The target was an archaeal protein containing the putative catalytic core domain of MazG, a nucleoside triphosphate pyrophosphohydrolase. The binding site was largely helical, with exposed aliphatic and aromatic side chains bordered by charged ones. The binder was a nanobody, numbered here sequentially along its chain.

Target sequence: MPTFEEAKRKVAELVVAKGFGNTAREIPNKLLFAFVELGEAGDSWKKGKPRGETIEELIDVIFYVLDASRLIDPTANLDEVFEKKLAKNLTRPPRYGEAFREKLGSWSPRRRSRRLPRAPSSRPAGIRG

Starting nanobody: EVQLQASGGGLVQAGGSLRLSCAASGRTSSSGAMAWFRQAPGKEREFVTAIVWSVGYASYTDSVKGRFTISRDNAKNTVYLEMNSLKPEDTAVYYCATMTKKPFFGYLPPEDFDYWGQGTQVTVSS

Predicted structure:
Amino acid sequence: MPTFEEAKRKVAELVVAKGFGNTAREIPNKLLFAFVELGEAGDSWKKGKPRGETIEELIDVIFYVLDASRLIDPTANLDEVFEKKLAKNLTRPPRYGEAFREKLGSWSPRRRSRRLPRAPSSRPAGIRG
Amino acid sequence: EVQLQASGGGLVQAGGSLRLSCAASGRTSSSGAMAWFRQAPGKEREFVTAIVWSVGYASYTDSVKGRFTISRDNAKNTVYLEMNSLKPEDTAVYYCATMTKKPFFGYLPPEDFDYWGQGTQVTVSS
């Protein structure tokens, strides 16, 4: 299974081998193509097309995003950026945590400094809410 | 199936302005992009600008940045190209085209576009 850096390198090799746009000037077009492919994925999903087709369109988005990231900052390590971003997001409290709901329903003032973030089995969709 | 009608071309003095329209008829994908290309006599058709229907993100070739603005009106299935500070080198037939899905490319060659309008002549006199 490729790392983000490995996938980014493979996409860059494809870009070079095919003579595709390979300079920072091309960043706006890489982003434009990513929007087009994401829209195609949404349209395929809305129309109930085979799931494999939607996944391929999402992979196309990832190709363009990896290549744009390389052109934006060739020195960035995407695996490190990913891990740092993930760690930061994991420290954020749940959007509607059980402690908040229970506090409102049977509310009694207590200091929150002793409450640690729960590690519930719940993995809500969007950490971004 | 999509039919595209470009209009709004004409003769204008250098430094002048024109507004082109490209009306789409038939069903267009809300996920695609609409682009303007131009072709001067004896030259290959070249990319000018494109806009993504769903979000309005736009891209421009370097020679028109700051002078041309693309916009869209999804309710009318129409894109517009506002051309300001026109120069004689902008003289060309302007074509609109639409794209729904493309191979991975780093630029927008004409072969990436599925449907084309007939074009409208823009002539900029010196």

Initially, the nanobody's CDR1 met target Gly39 and Glu40, CDR2 lay along the helix from Pro28 to Phe35, and CDR3 reached Phe20, Asn29, Phe33 and Tyr64. Each trial mutated the parent, meaning the best nanobody so far, and was compared with it. All structures and effects on binding came from prediction, so they are presumably reasonable estimates but were not measured.

## Trial 1: CDR3

Phe104→Pro and Phe105→Val replaced two rings resting on target Phe20; the Phe105 backbone also hydrogen-bonded to target Tyr64. Predicted affinity was essentially unchanged, and the parent stayed. Pro104 still met Phe20, while Val105 lost the hydrogen bond but packed against target Val15, Phe20, Phe63 and Tyr64. Smaller nonpolar residues apparently could serve this patch.

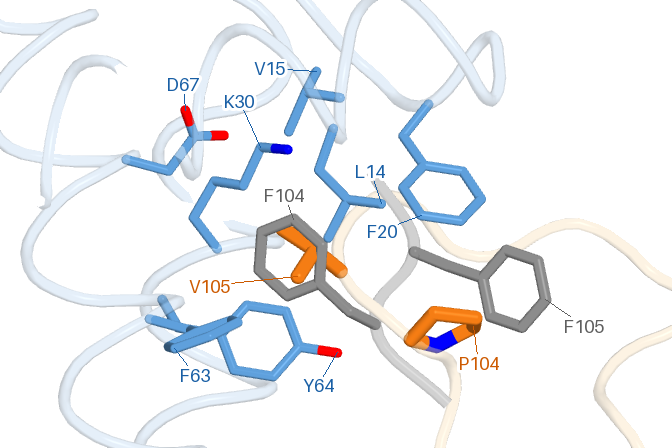
Phe104→Pro and Phe105→Val near target Val15, Phe20 and Tyr64, with old side chains gray, new ones orange and target residues blue. Only one of the repeated predictions is pictured each time, with dashes for its possible hydrogen bonds; the text counts only contacts that most of the models share.

## Trial 2: CDR3

Phe105→Met was paired with Leu108→Phe. Phe105 had touched target Phe20 and Tyr64, and Leu108 target Asn29 and Phe33. The predicted effect was negative, and the pair was dropped. The complex could not be modelled reliably, leaving the cause unresolved.

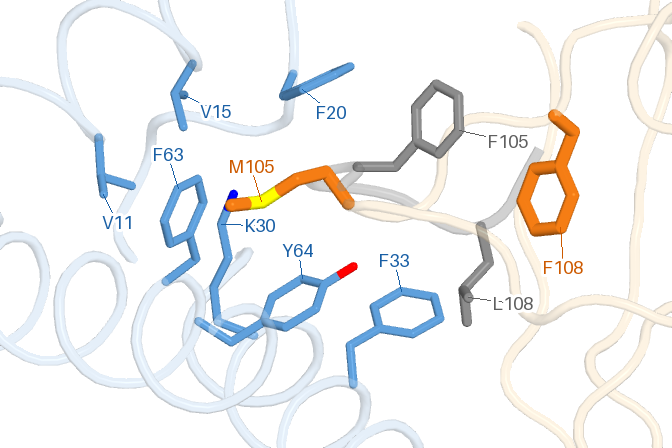
Phe105→Met and Leu108→Phe near target Phe20, Phe33 and Tyr64.

## Trial 3: CDR2

Val52→Ala shortened a side chain lying on target Leu32 and Phe35, and Ser59→Thr added a methyl to a hydrogen-bonding partner of target Asn29. Predicted affinity increased, and both were kept. Ala52 only grazed the helix, while Thr59 retained the hydrogen bond and reached target Pro28. The binder's Leu108 also gained contact with target Leu32. The nanobody may have seated better, though the two contributions could not be separated.

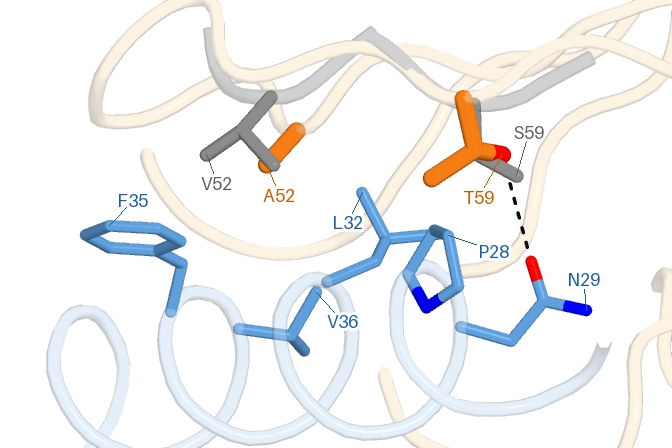
Val52→Ala and Ser59→Thr near target Pro28, Asn29, Leu32 and Phe35.

## Trial 4: CDR2 and CDR3

Tyr57→Ser removed a ring packed against target Leu31, Leu32 and Phe35. Phe105→Asn removed another, which in this parent touched target Val11, Leu14, Val15, Phe20, Phe63, Tyr64 and Asp67. The pair was expected to hurt greatly and was discarded. No dependable binding geometry emerged; small polar residues probably covered these largely hydrophobic surfaces poorly.

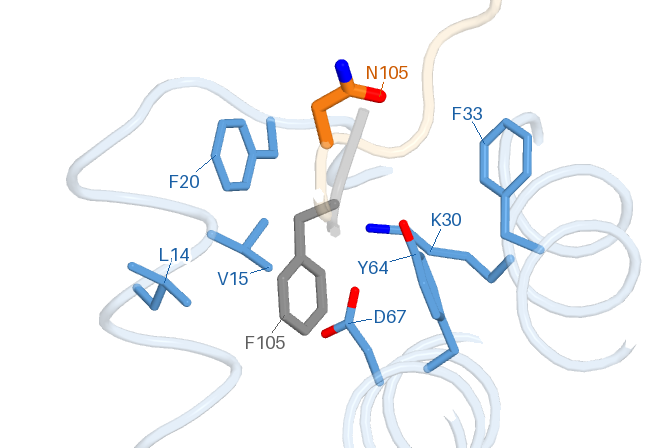
Phe105→Asn near target Leu14, Val15, Phe20 and Tyr64.

## Trial 5: CDR2

Val55→Pro altered a contact with target Phe35. The predicted effect was neutral, so the parent was retained. Proline packed on the same ring, suggesting that either compact nonpolar residue sufficed.

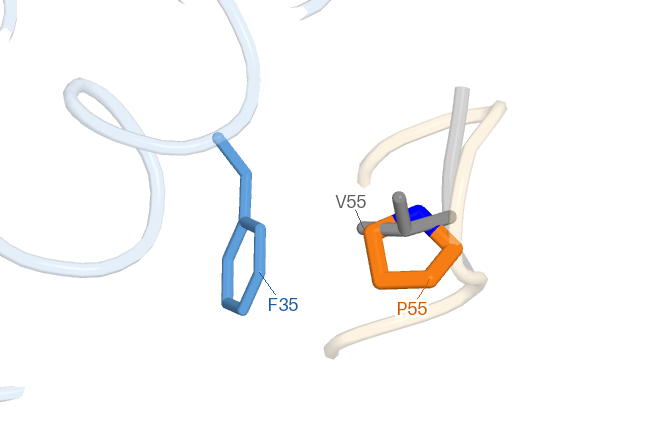
Val55→Pro beside target Phe35.

## Trial 6: CDR1 and CDR2

Ala33→Leu enlarged a residue that had only brushed target Val36, and Val55→Pro again changed the contact with target Phe35. Together they were expected to help and were carried forward. Leu33 packed on target Phe33 and Val36, and Pro55 stayed on Phe35, although the binder's Leu108 lost target Leu32. Since proline alone had been neutral, the gain probably came from leucine filling space against the helix.

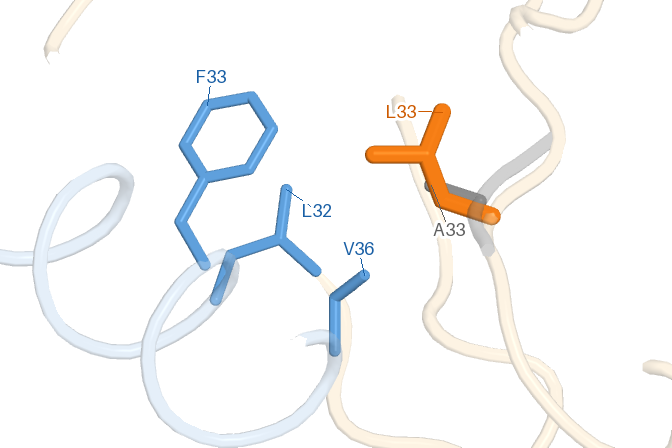
Ala33→Leu near target Leu32, Phe33 and Val36.

## Trial 7: CDR3

Phe105→Tyr added a hydroxyl to the ring contacting target Val11, Val15, Phe20, Phe63 and Tyr64, while Tyr107→Phe removed one beside target Glu26. Predicted affinity barely moved, and neither was adopted. Tyr105 hydrogen-bonded to the backbone of target Phe63 and, through its own backbone, to Tyr64, but no longer packed on Val11 or Phe63. Phe107 remained against Glu26. Polar gains may have offset lost packing.

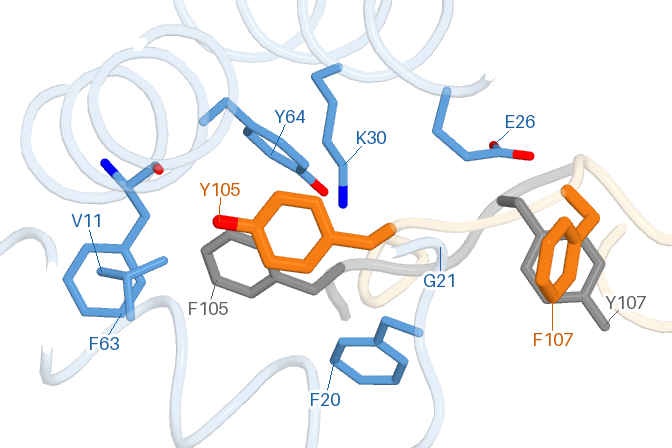
Phe105→Tyr and Tyr107→Phe near target Phe20, Glu26, Phe63 and Tyr64.

## Trial 8: CDR1

Ser31→Gly removed a side chain touching target Gly39 and Glu40, and Leu33→Ile reshaped the one on target Phe33 and Val36. Predicted affinity decreased sharply, and the parent stood. Gly31 barely reached target Val36 and Glu40, whereas Ile33 kept leucine's partners and added target Leu32. Losing serine's contacts was therefore a plausible cause, although isoleucine's branching might also have strained the loop.

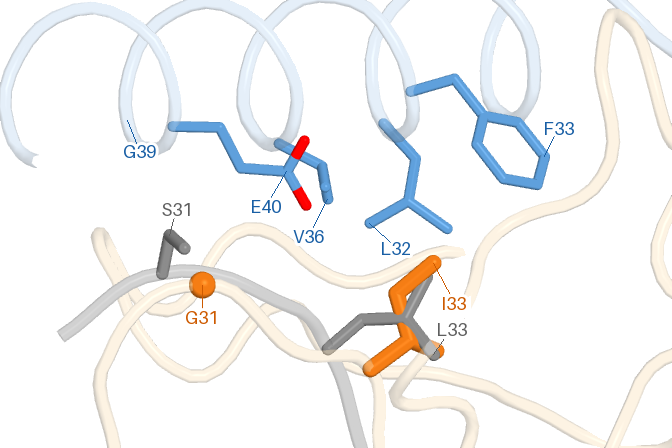
Ser31→Gly and Leu33→Ile near target Phe33, Val36, Gly39 and Glu40.

## Trial 9: CDR3

Phe105→Pro alone replaced the ring lying among target Val11, Val15, Phe20, Phe63 and Tyr64. The predicted effect was positive, and this variant became the parent. Pro105 touched only Val15 and Phe20, so its contacts did not explain the gain. Proline restricts the backbone and may have held the loop in a favorable shape.

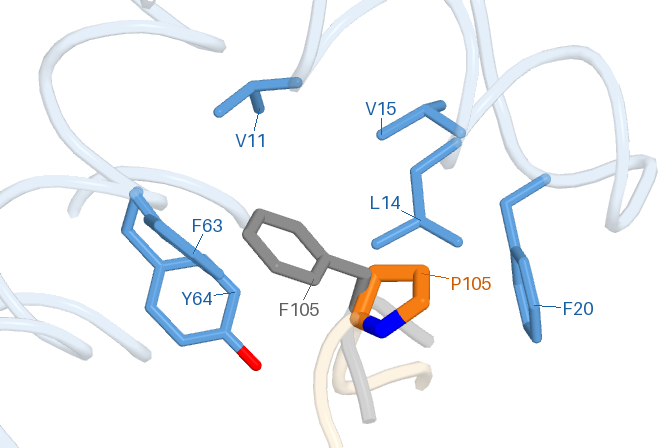
Phe105→Pro near target Val15, Phe20, Phe63 and Tyr64.

## Trial 10: CDR1 and CDR2

Gly32→Arg and Ala50→Leu enlarged residues that had lightly touched target Val36 and Leu32, respectively. The predicted effect was strongly negative, and both were rejected. The model gave no trustworthy placement of the binder. Either larger side chain might have crowded the interface or disturbed the nanobody's own packing.

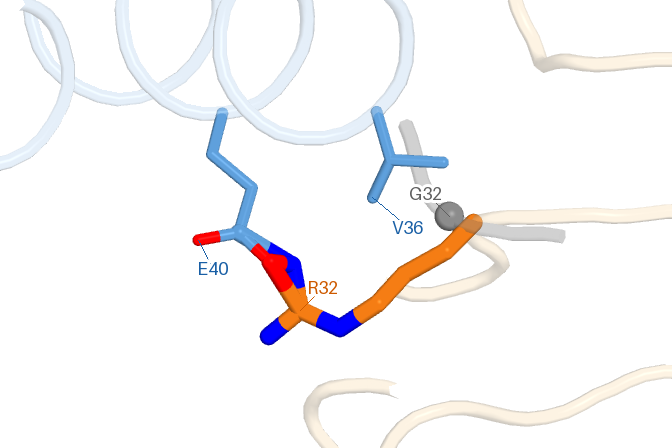
Gly32→Arg near target Val36 and Glu40.

## Trial 11: CDR2 and CDR3

Tyr57→Ala took away the ring on target Leu31, Leu32 and Phe35, while Pro105→Val changed the contact with target Val15 and Phe20. A large decrease in predicted affinity left the parent in place. The binding geometry was uncertain. Valine had been tolerated in trial 1, whereas both variants lacking Tyr57 fared badly, which implicated the tyrosine without isolating it.

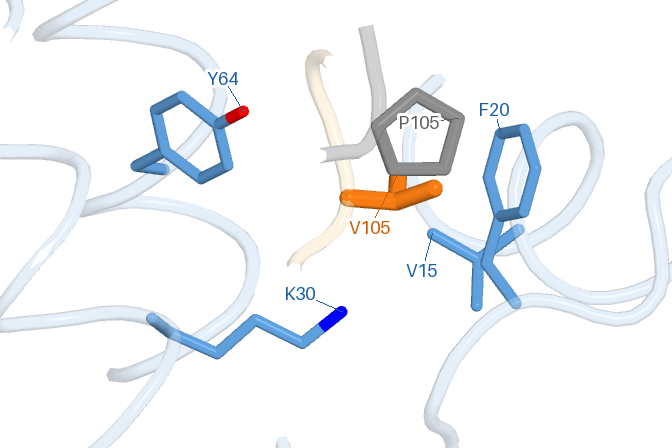
Pro105→Val near target Val15, Phe20 and Tyr64.

## Trial 12: CDR3

Leu108→Tyr put an aromatic ring where leucine had met target Asn29, Leu32 and Phe33. It was expected to hurt and was not kept. Tyr108 packed on Asn29 and Phe33 and hydrogen-bonded to Asn29, but lost Leu32. The binder's Leu33 and Tyr57 gained target Leu32 and Pro28, respectively. Despite these additions, leucine's shape seemed to fit better, consistent with the phenylalanine variant of trial 2.

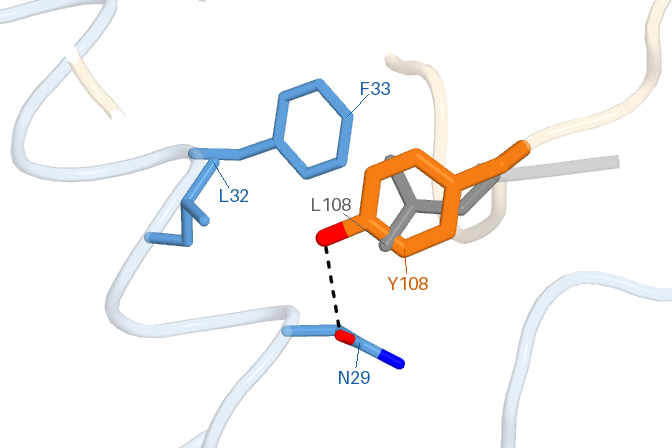
Leu108→Tyr near target Asn29, Leu32 and Phe33.

## Trial 13: CDR2 and CDR3

Ile51→Ser changed a residue with only marginal contact to target Leu32, and Leu108→Ile moved the branch point of the side chain on target Asn29, Leu32 and Phe33. Predicted affinity decreased steeply, so neither was retained. Without a credible modelled complex, the cause remained open: serine might have weakened the support beneath CDR2, or isoleucine might have fitted poorly.

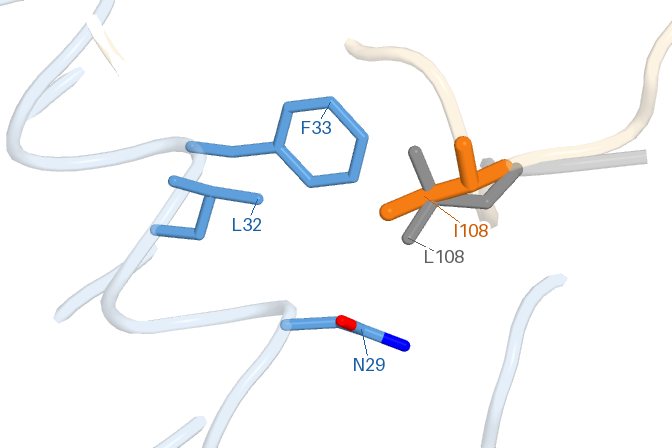
Leu108→Ile near target Asn29, Leu32 and Phe33.

## Trial 14: CDR2 and CDR3

Pro55→Val and Pro105→Tyr replaced the prolines on target Phe35 and on target Val15 and Phe20, respectively. The predicted effect was negative, and the prolines stayed. Val55 still met Phe35, but Tyr105 touched only Phe20, and the binder's Phe104 lost target Phe63. Given the neutral exchange at position 55 in trial 5, a rearranged CDR3 was the likelier explanation.

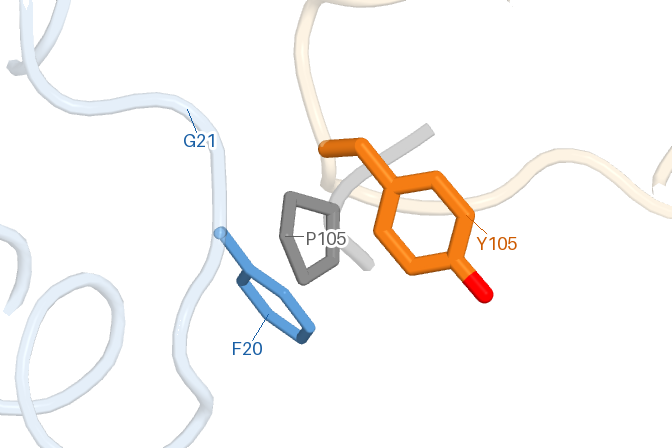
Pro105→Tyr near target Phe20 and Gly21, with the old binder laid onto the new pose.

## Trial 15: CDR2 and CDR3

Pro55→Tyr introduced an aromatic ring beside target Phe35, and Gly106→Phe added one where the backbone had hydrogen-bonded to target Tyr64. These mutations were expected to hurt considerably and were set aside. Tyr55 kept the Phe35 contact. Phe106 packed on target Val15, Phe20, Lys30 and Tyr64, but the hydrogen bond disappeared and the binder's Leu108 lost target Asn29. The added bulk may have displaced CDR3, though Tyr55 could also have contributed.

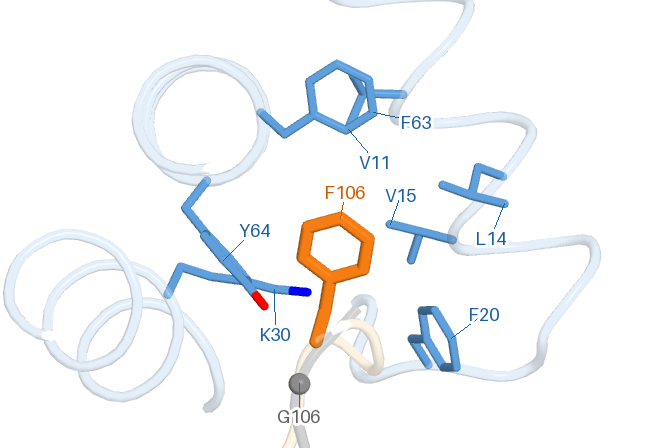
Gly106→Phe near target Val15, Phe20, Lys30 and Tyr64.

## Trial 16: CDR3

Gly106→Ala added a methyl at the backbone link to target Tyr64, and Tyr107→Asp replaced a ring then resting on target Phe20. Predicted affinity increased, and both were accepted. Ala106 preserved the hydrogen bond and packed on target Phe33, while Asp107 still touched Phe20 but brought a like charge near target Glu26. Alanine may have added packing without phenylalanine's crowding, but neither mutation was tested alone.

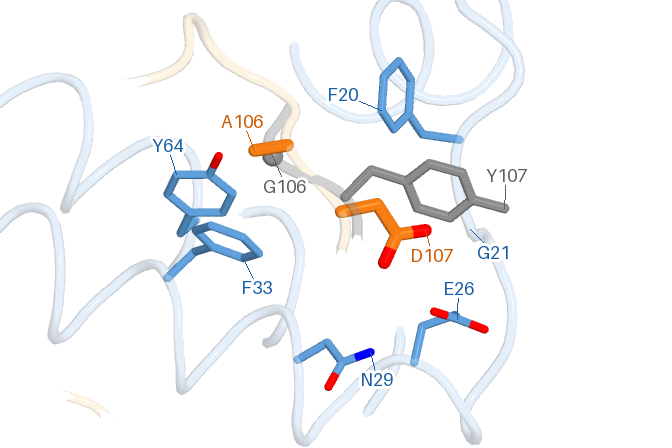
Gly106→Ala and Tyr107→Asp near target Phe20, Glu26, Phe33 and Tyr64.

The variant from trial 16 was the best overall, with a confidently modelled interface and much higher predicted affinity than the start. It carried Ala33→Leu, Val52→Ala, Val55→Pro, Ser59→Thr, Phe105→Pro, Gly106→Ala and Tyr107→Asp.

Final nanobody: EVQLQASGGGLVQAGGSLRLSCAASGRTSSSGLMAWFRQAPGKEREFVTAIAWSPGYATYTDSVKGRFTISRDNAKNTVYLEMNSLKPEDTAVYYCATMTKKPFPADLPPEDFDYWGQGTQVTVSS

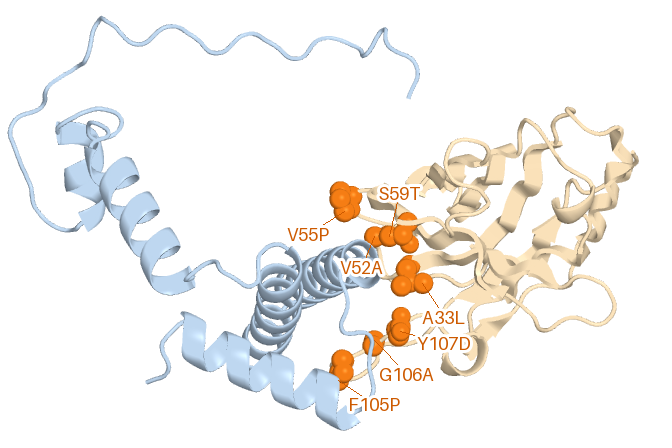
The final complex, with the target pale blue, the binder pale orange and side chains differing from the start as orange spheres.

The predictions favored close nonpolar coverage of two target surfaces. On the helix bearing Leu31, Leu32, Phe33, Phe35 and Val36, the binder supplied an aromatic Tyr57, leucines at 33 and 108, Met99, and a compact proline or valine at 55, with a small Ala52 nearby. On the patch formed by target Val11, Leu14, Val15, Phe20, Phe63 and Tyr64, the preferred arrangement was an aromatic Phe104, a rigid Pro105 and a small residue at 106 whose backbone could hydrogen-bond to Tyr64.

Polar contacts bordered these surfaces in the final model. The binder's Ser31 and Thr59 hydrogen-bonded to target Glu40 and Asn29, and its Thr28 backbone to target Lys47. Binder Asp62 formed a salt bridge with target Arg25, while binder Lys101 paired with target Glu37, Glu57 and Asp60; these salt bridges were never tested by mutation.

The predictions argued against replacing binder Leu108 with tyrosine. Less directly, because the mutations came in pairs, they disfavored other replacements there, shrinking Ser31, Ile51 or Tyr57, and adding bulk at 32, 50 or 106. Overall, they favored side chains that fitted the available space and preserved loop shape over those that merely touched more of the target.